Engineer: What surface does this 73-residue minibinder cover? The target is a PAS domain-containing protein from Rhodospirillales, possibly just one domain of it.

Target sequence: MIGEQPKGGIYNIDGDHPCEREHLLIDLAYDSSRFKDILSLWTSLRTENALPTKSDFSPHAFNRSALPYLILIDVEHDPLRFRYRLTGTMAESIQNANLTGHYVDDQEPIKLRDLLQTDLEELVRSKTPQHVRLTFTNIAGYPRRLQILRLPLSKNDQESPGEVDHILVVVQFESGE

Starting binder: MTMSEKREELYEIYDLMTAGTATDEQRERFKELALEILADYLSEDQLEEYRRAFADDDWDSGEIDVLVRFFED

Folding the sequences together gives this model.
């Protein structure tokens, strides 16, 4: 049923085709209107040094055209684990599976899993946004590049301000569509 | 019907829609559930925007699923 044909932009790593990840400057996120809008929203929701909470976002704050490109990750602590709460349909097409409800540390392929886990752990530690480019080769042999913006969100609970409990992720294909 | 029950039914229909096996009746039910669930979160103007999108067939079930799951407790 699913999985026989890769969806457009889907990441298909065989054992000999590595995924590459580059860290980009956060100010380059403004080159994408989707990233600019979401980053501006996230920034506007901060108070002093506090991170926004998930509940600070209102449903109408998102442009409808951005919704397919969103991922929300639940962060569990002790031990630190990352679970996909939702994946937009365009974001989902990159990963060749409906990952909702699944953990990053169980994800395939292992090379992508390890890059994602490393970056998400760093995000939780640093409590600062991440902007990365991911480069891979699709099954037709064409290079594909996408950019990822990740934004930490804190607990609703005020006892440990800044403890990350969600990560808002936005994706952007570089081919301009 | 409780909100939890409405969400469960919506998720079941969403799975059928993504599998390509949802009936026309189920697709209409999905729209009804979406509006009922999102009424707790959206303004009347936003709900009217979705009603128009549904009427014009200018929508994607995935955008509904994202919204419903984002605001689930």
């Amino acid at each position: 049923m699913i999985g026989e044909q890769p969806k457009g932009g889907i990441y298909n790593i065989d054992g000999d085709h590595p995924c590459e990840r580059e860290h980009l400057l956060i100010d380059l996120a403004y080159d994408s209107s989707r990233f600019k809008d979401i980053l501006s929203l996230w920034t506007s929701l901060r108070t002093e040094n506090a991170l926004p909470t998930k509940s600070d976002f209102s449903p109408h704050a998102f442009n409808r055209s951005a919704l397919p490109y969103l991922i929300l990750i639940d962060v569990e602590h002790d031990p630190l684990r990352f679970r996909y709460r939702l994946t937009g349909t365009m974001a989902e097409s990159i990963q060749n599976a409906n990952l909702t409800g699944h953990y990053v540390d169980d994800q395939e392929p292992i090379k992508l899993r390890d890059l994602l886990q490393t970056d998400l752990e760093e995000l939780v530690r640093s409590k600062t946004p991440q902007h990365v480019r991911l480069t891979f080769t699709n099954i037709a042999g064409y290079p594909r590049r996408l950019q990822i913006l990740r934004l930490p969100l804190s607990k609703n609970d005020q006892e440990s301000p800044g403890e990350v409990d969600h990560i808002l992720v936005v994706v952007q294909f570089e081919s301009g569509e | 019907m409780t909100m939890s029950e409405k969400r469960e039914e919506l998720y079941e229909i969403y799975d059928l829609m993504t599998a390509g096996t949802a009936t026309d009746e189920q697709r209409e039910r999905f729209k009804e559930l979406a509006l009922e669930i999102l009424a707790d979160y959206l303004s009347e103007d936003q709900l009217e925007e979705y009603r128009r999108a549904f009427a014009d067939d200018d929508w994607d079930s995935g955008e509904i699923d994202v919204l419903v799951r984002f605001f689930e407790d």

Analyst: It covers a patch of helices, loops and strands, where the target's Phe57, Pro59, Phe62, Leu67, Leu72 and Leu86 offer nonpolar surface alongside Lys54, His60, Arg64 and Arg85. All structures and outcomes here are computed, not measured. Each step is compared with the template, the best design so far.

Engineer: How would the binder fare with p.Gln46Asn in helix 3 and p.Asp58Leu in a loop?

Analyst: Likely worse, so the template stays. Asn46 preserves the hydrogen bond to the target's His60, but Leu58 only grazes its Arg64, losing a backbone hydrogen bond. Removing a negative charge near that arginine may hurt, though the substitutions aren't separated.

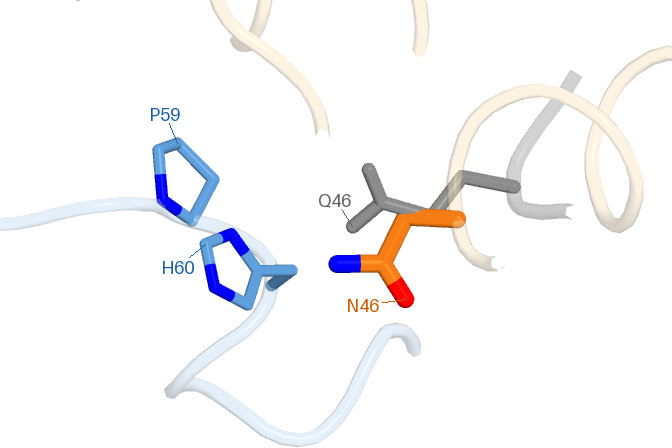
The p.Gln46Asn site beside target Pro59 and His60, with the old side chain gray, the new one orange and target residues blue. The close-ups each come from a single predicted structure, whose polar contacts are dashed; the text goes by what most predictions agree on, which may be fewer bonds.

Engineer: Could p.Arg7Tyr in helix 1 and p.Ala53Asp in helix 3 weaken the interaction?

Analyst: Unlikely; they are predicted to strengthen it, and both enter the template. Ala53 hardly reaches the target's Arg64, whereas Asp53 forms a salt bridge with it, and the binder's Tyr50 adds a hydrogen bond there. Charge pairing is a plausible reason, but position 7 may contribute despite having no steady target contact.

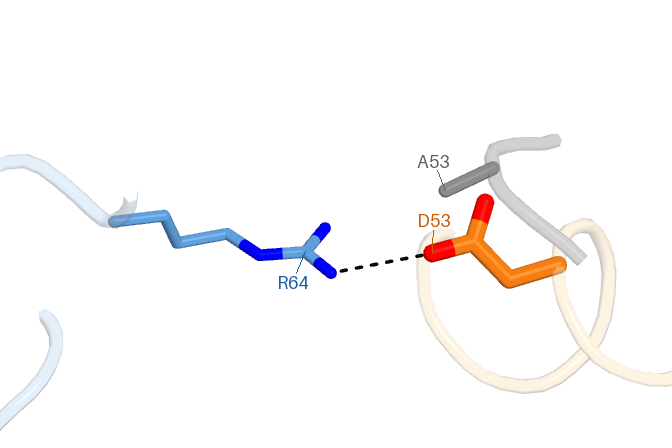
The p.Ala53Asp substitution with target Arg64.

Engineer: My colleague expects poorer binding with p.Glu63Arg, p.Leu67His and p.Phe71Tyr, all in helix 4. Is that so?

Analyst: Yes, predicted binding is far poorer, and none is kept. Arg63 replaces a salt bridge to the target's Arg64 with a like charge. His67 puts a polar ring against the target's Pro59 and Leu67 and reaches its His60. Tyr71 gains a hydrogen bond to the target's Ser58, apparently too little compensation.

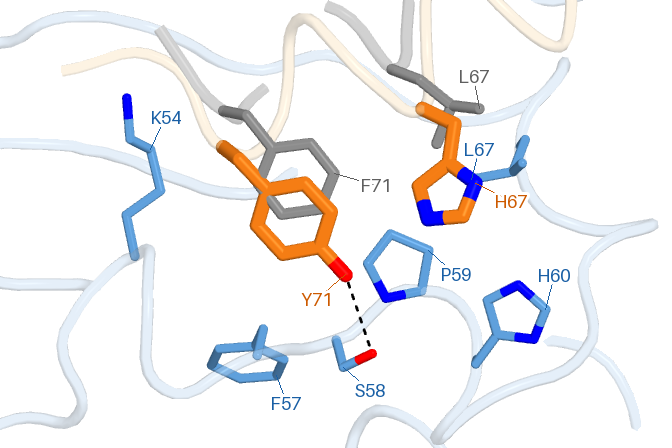
The p.Phe71Tyr and p.Leu67His substitutions among target Lys54, Phe57, Ser58, Pro59, His60 and Leu67.

Engineer: How would p.Arg69Asp with p.Phe70Trp, also in helix 4, compare?

Analyst: Likely far worse, so both are dropped. Asp69 retains the backbone hydrogen bond to the target's Arg85 but loses its Thr100. Trp70 reaches the target's Pro59 and Leu168 while giving up Phe62. The larger ring may fit less well, or the reversed charge at 69 may be responsible.

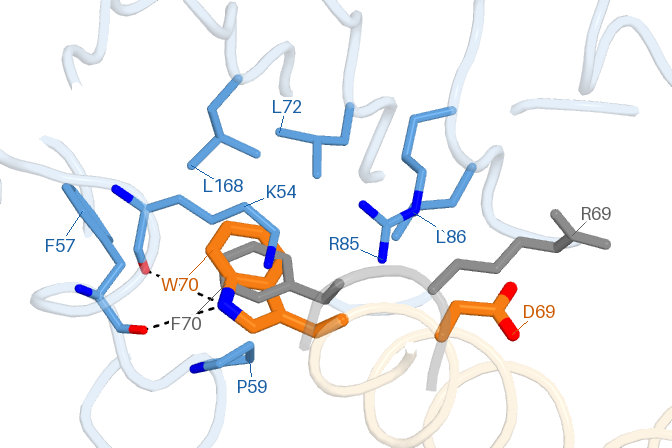
The p.Phe70Trp and p.Arg69Asp substitutions with target Lys54, Phe57, Pro59, Leu72, Arg85, Leu86 and Leu168.

Engineer: Could p.Tyr50Trp in helix 3 and p.Gly62Gln in helix 4 weaken the interaction?

Analyst: Yes, they likely do, and neither carries forward. Trp50 still lies against the target's Arg64 but lacks tyrosine's hydroxyl and loses the hydrogen bond. The binder's Glu49 also loses its salt bridge there. Gln62 makes fuller contact with the target's Thr89 than glycine does, which seems not to offset those losses.

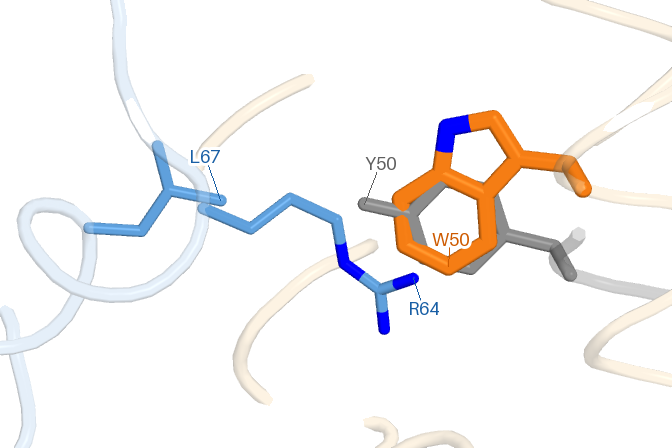
The p.Tyr50Trp substitution near target Arg64 and Leu67.

Engineer: Is my colleague justified in expecting poorer binding from p.Asp45Glu in helix 3?

Analyst: No, predicted binding is comparable, and the template is unchanged. Neither residue steadily contacts the target, and the substitution lengthens the side chain without altering its charge.

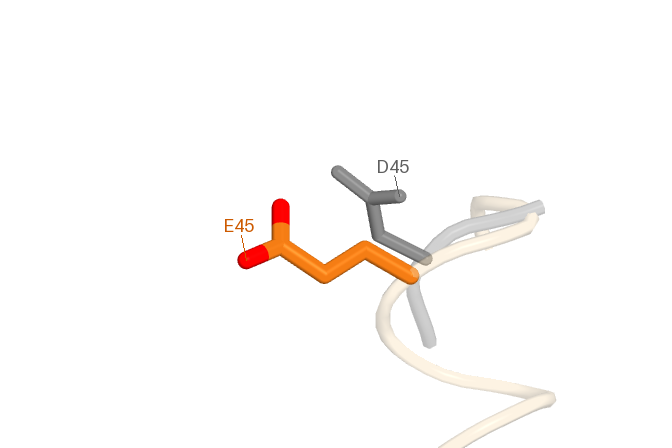
The p.Asp45Glu substitution, with no target residue close enough to draw.

Engineer: How would the binder fare with p.Phe70Asp alone?

Analyst: Likely far worse, so Phe70 stays. Its ring nestles among the target's Lys54, Phe57, Phe62, Leu72 and Leu86, while the aspartate variant cannot be placed reliably. A short, charged side chain presumably leaves that largely nonpolar pocket unfilled and is costly to bury.

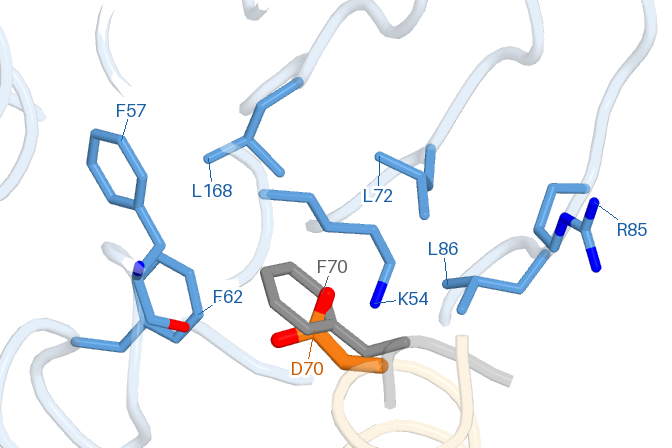
The p.Phe70Asp substitution with target Lys54, Phe57, Phe62, Leu72, Arg85, Leu86 and Leu168.

Engineer: Could p.Arg69Tyr, p.Phe71Arg and, in the final loop, p.Glu72Ile weaken the interaction?

Analyst: Yes, the predicted weakening is large, and all are discarded. Tyr69 finds new contacts with the target's Lys54 and Leu72, but Arg71 leaves its Pro59, and Ile72 loses backbone hydrogen bonds to its Lys54 and Arg85. The binder's Phe70 also loses the target's Leu86, suggesting that this whole end sits differently.

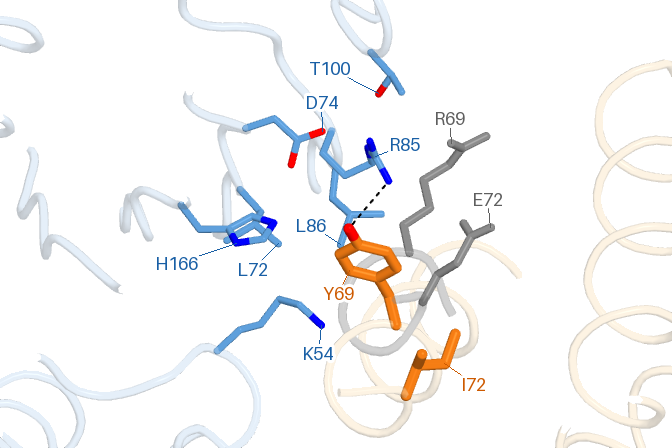
The p.Arg69Tyr and p.Glu72Ile substitutions near target Lys54, Leu72, Asp74, Arg85, Leu86, Thr100 and His166.

Engineer: My colleague expects poorer binding from p.Tyr41Lys in helix 2 with p.Gln46Met. Do you agree?

Analyst: No, computed binding is about the same, so the template stands. Lys41 gains contact with the target's Pro59, and Met46 rests against its His60 as glutamine does. The binder's Glu49 and Tyr50 let go of the target's Arg64, while Asp58 regains its backbone hydrogen bond there. Gains and losses may cancel.

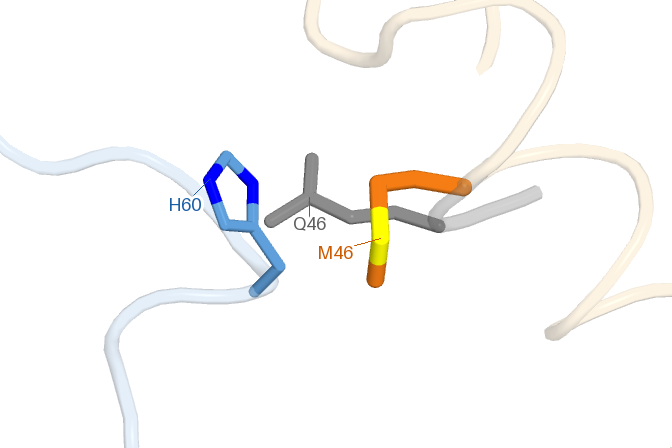
The p.Gln46Met substitution beside target His60, with the old binder laid onto the new pose.

Engineer: How would p.Arg69Lys with p.Phe71Leu compare?

Analyst: Likely worse, and neither is kept. Lys69 preserves the charge, the backbone hydrogen bond to the target's Arg85 and contact with its Leu86, but misses Thr100. Leu71 still meets the target's Pro59. Arginine's reach or phenylalanine's flat face may matter even against such similar replacements.

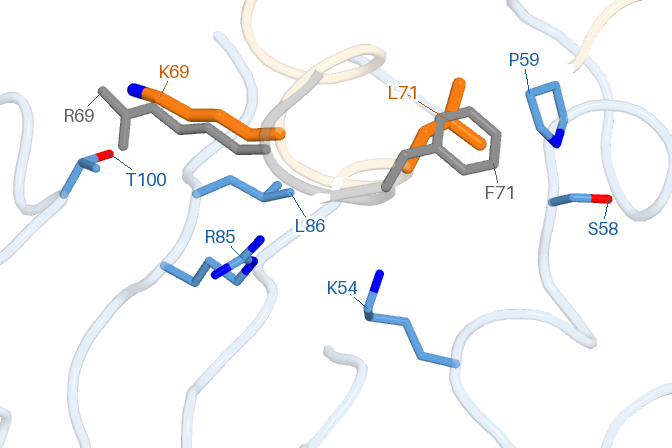
The p.Arg69Lys and p.Phe71Leu substitutions with target Lys54, Ser58, Pro59, Arg85, Leu86 and Thr100.

Engineer: Could p.Asp53Val and p.Glu63Ile weaken the interaction?

Analyst: Yes, they likely weaken it greatly, so the template stays. Both give up salt bridges to the target's Arg64, and the binder's Tyr50 loses its hydrogen bond there. Ile63 touches the target's Leu67 and Pro68, but nonpolar contact seems a poor exchange for charge pairing here.

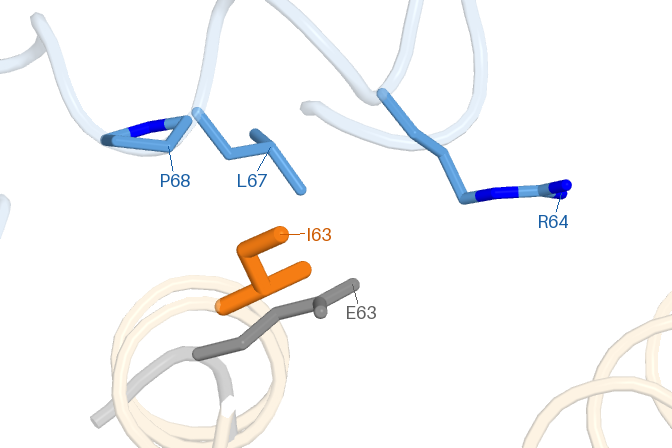
The p.Glu63Ile substitution with target Arg64, Leu67 and Pro68.

Engineer: My colleague expects p.Phe54Met in helix 3 to bind more poorly. Does it?

Analyst: No, it is predicted to bind more strongly and becomes the template. Neither side chain steadily contacts the target, so the effect is probably indirect, perhaps through the binder's own packing. Its Tyr41 now meets the target's Pro59, and its Tyr50 leaves Arg64 to hydrogen-bond with that proline's backbone. The binder's Glu49 also leaves Arg64, while Asp58 regains a backbone hydrogen bond there.

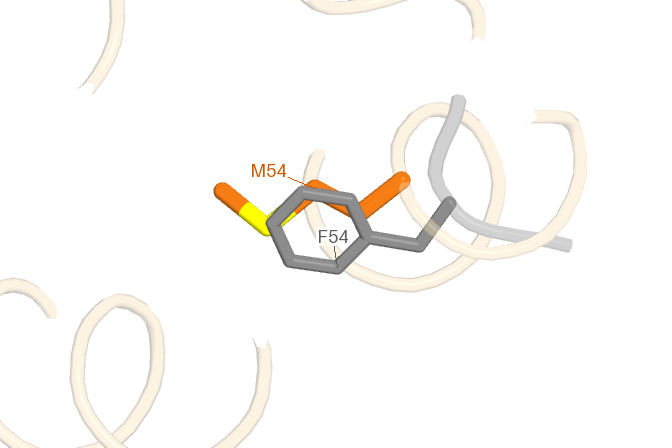
The p.Phe54Met substitution, with the old binder laid onto the new pose and no target residue close enough to draw.

Engineer: How would the binder fare with p.Thr21Ser in a loop, p.Asp40Pro in helix 2 and p.Asp53Ala?

Analyst: Likely better, and all three join the template. None of these positions steadily contacts the target before or after; Asp53 has already lost its salt bridge, so returning to alanine may cost little. The binder's Asp58 gains a salt bridge to the target's Arg64, and Glu49 a hydrogen bond to its His60. Which substitution brings this about is unclear.

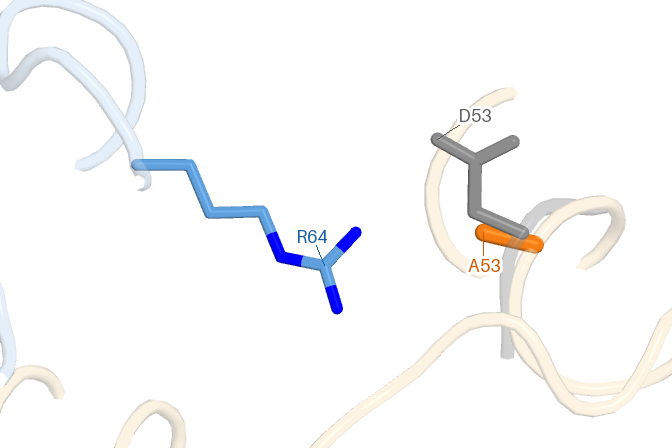
The p.Asp53Ala substitution with target Arg64.

Engineer: Could p.Leu67Ile and p.Arg69Trp weaken the interaction?

Analyst: Yes, the prediction is far weaker, and neither is kept. In the template, the binder's Leu67 lies against the target's Pro59 and Leu67, and Arg69 spans its Leu86 and Thr100. The variant has no dependable pose, so poor fit from isoleucine's branching or tryptophan's bulk is only a guess.

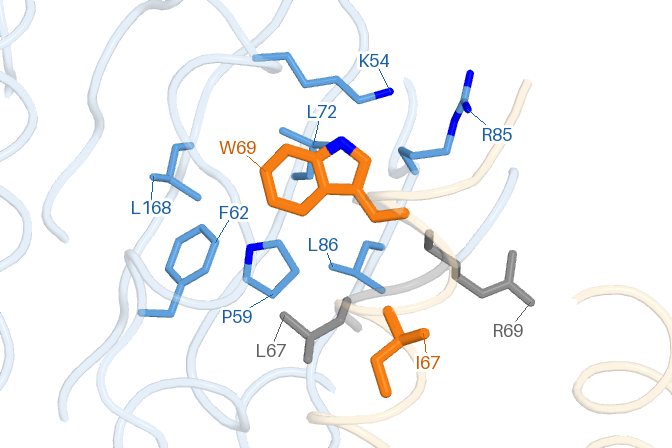
The p.Arg69Trp and p.Leu67Ile substitutions with target Lys54, Pro59, Phe62, Leu72, Arg85, Leu86 and Leu168.

Engineer: My colleague expects poorer binding from p.Tyr14Phe in helix 1. Is that so?

Analyst: Yes, far poorer in the prediction, so Tyr14 stays. It only brushes the target's Thr89, and losing that hardly explains the drop. However, the binder's Tyr41, Glu49 and Asp58 also lose their links to the target's Pro59, His60 and Arg64, respectively. The hydroxyl may help hold the binder in shape.

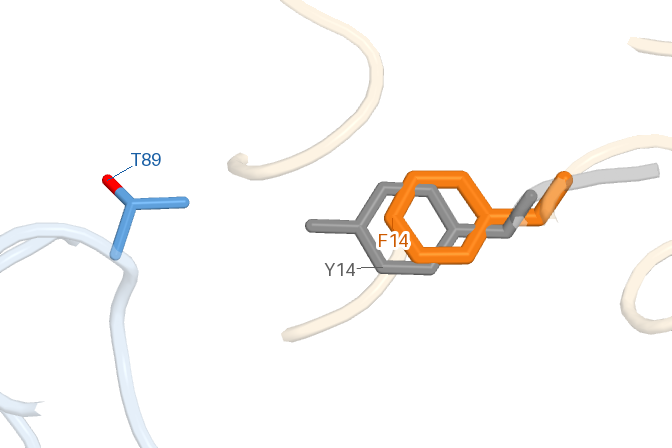
The p.Tyr14Phe substitution near target Thr89.

Engineer: How would p.Asp60Glu in a loop with p.Phe71Leu compare?

Analyst: Likely far worse, so both are dropped. Phe71 covers the target's Phe57, Ser58 and Pro59, whereas Leu71 reaches only Pro59. Glu60 loses aspartate's faint contact with the target's Arg64, whose salt bridge with the binder's Asp58 passes to Glu49. Both variants with Leu71 lose ground, suggesting the ring matters, though neither isolates it.

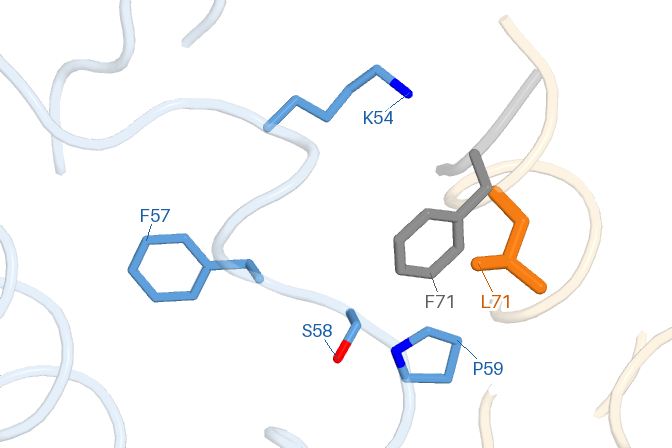
The p.Phe71Leu substitution with target Lys54, Phe57, Ser58 and Pro59.

Engineer: Could p.Glu63Ala and p.Leu67Lys weaken the interaction?

Analyst: Yes, they likely weaken it severely, and the template stays. No trustworthy pose emerges. Alanine cannot reproduce Glu63's salt bridge to the target's Arg64, and lysine would bring a charge to the nonpolar surface of its Pro59 and Leu67. Either could be responsible.

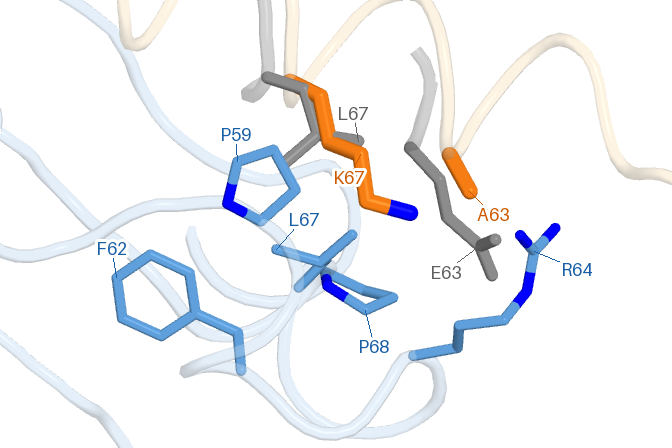
The p.Leu67Lys and p.Glu63Ala substitutions with target Pro59, Phe62, Arg64, Leu67 and Pro68.

Engineer: Which design comes out best?

Analyst: The one carrying p.Arg7Tyr, p.Thr21Ser, p.Asp40Pro and p.Phe54Met, with position 53 back at alanine. It is predicted to bind far better than the start, with a confidently modelled interface, although none of those substituted residues steadily touches the target.

Final binder: MTMSEKYEELYEIYDLMTAGSATDEQRERFKELALEILAPYLSEDQLEEYRRAMADDDWDSGEIDVLVRFFED

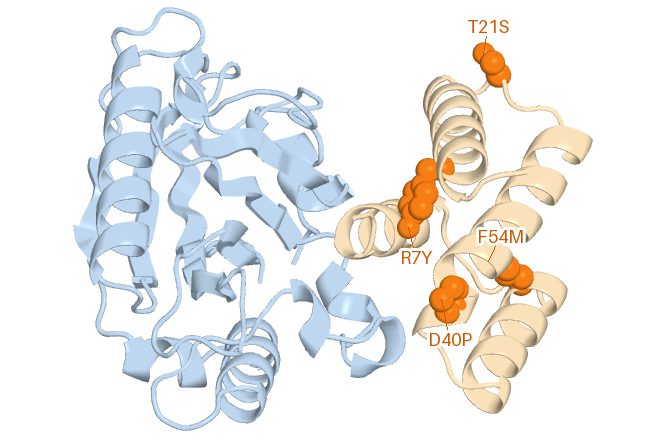
The final complex, with the target pale blue, the binder pale orange and side chains differing from the start as orange spheres.

Engineer: What does this target want from a binder?

Analyst: The predictions favor a closely fitted helix 4: Phe70 in the target's nonpolar pocket, Phe71 over its Phe57 to Pro59, and leucine at 67 against its Pro59 and Leu67. The binder's Val66 and Arg69 cover the target's Leu86, while Arg69 and Glu72 make backbone hydrogen bonds with its Arg85.

They also favor acidic partners for the target's Arg64, here Glu63 and Asp58. The binder's Tyr41 and Leu42 flank the target's Pro59, and Gln46 and Glu49 meet its His60. Behind the interface, they prefer methionine to phenylalanine at binder position 54, and tyrosine to phenylalanine at 14.

They argue against aspartate at binder position 70 and, on evidence from combined substitutions, against removing the acid at 58 or 63, putting polar side chains at 67, or replacing Arg69 or Phe71, even conservatively.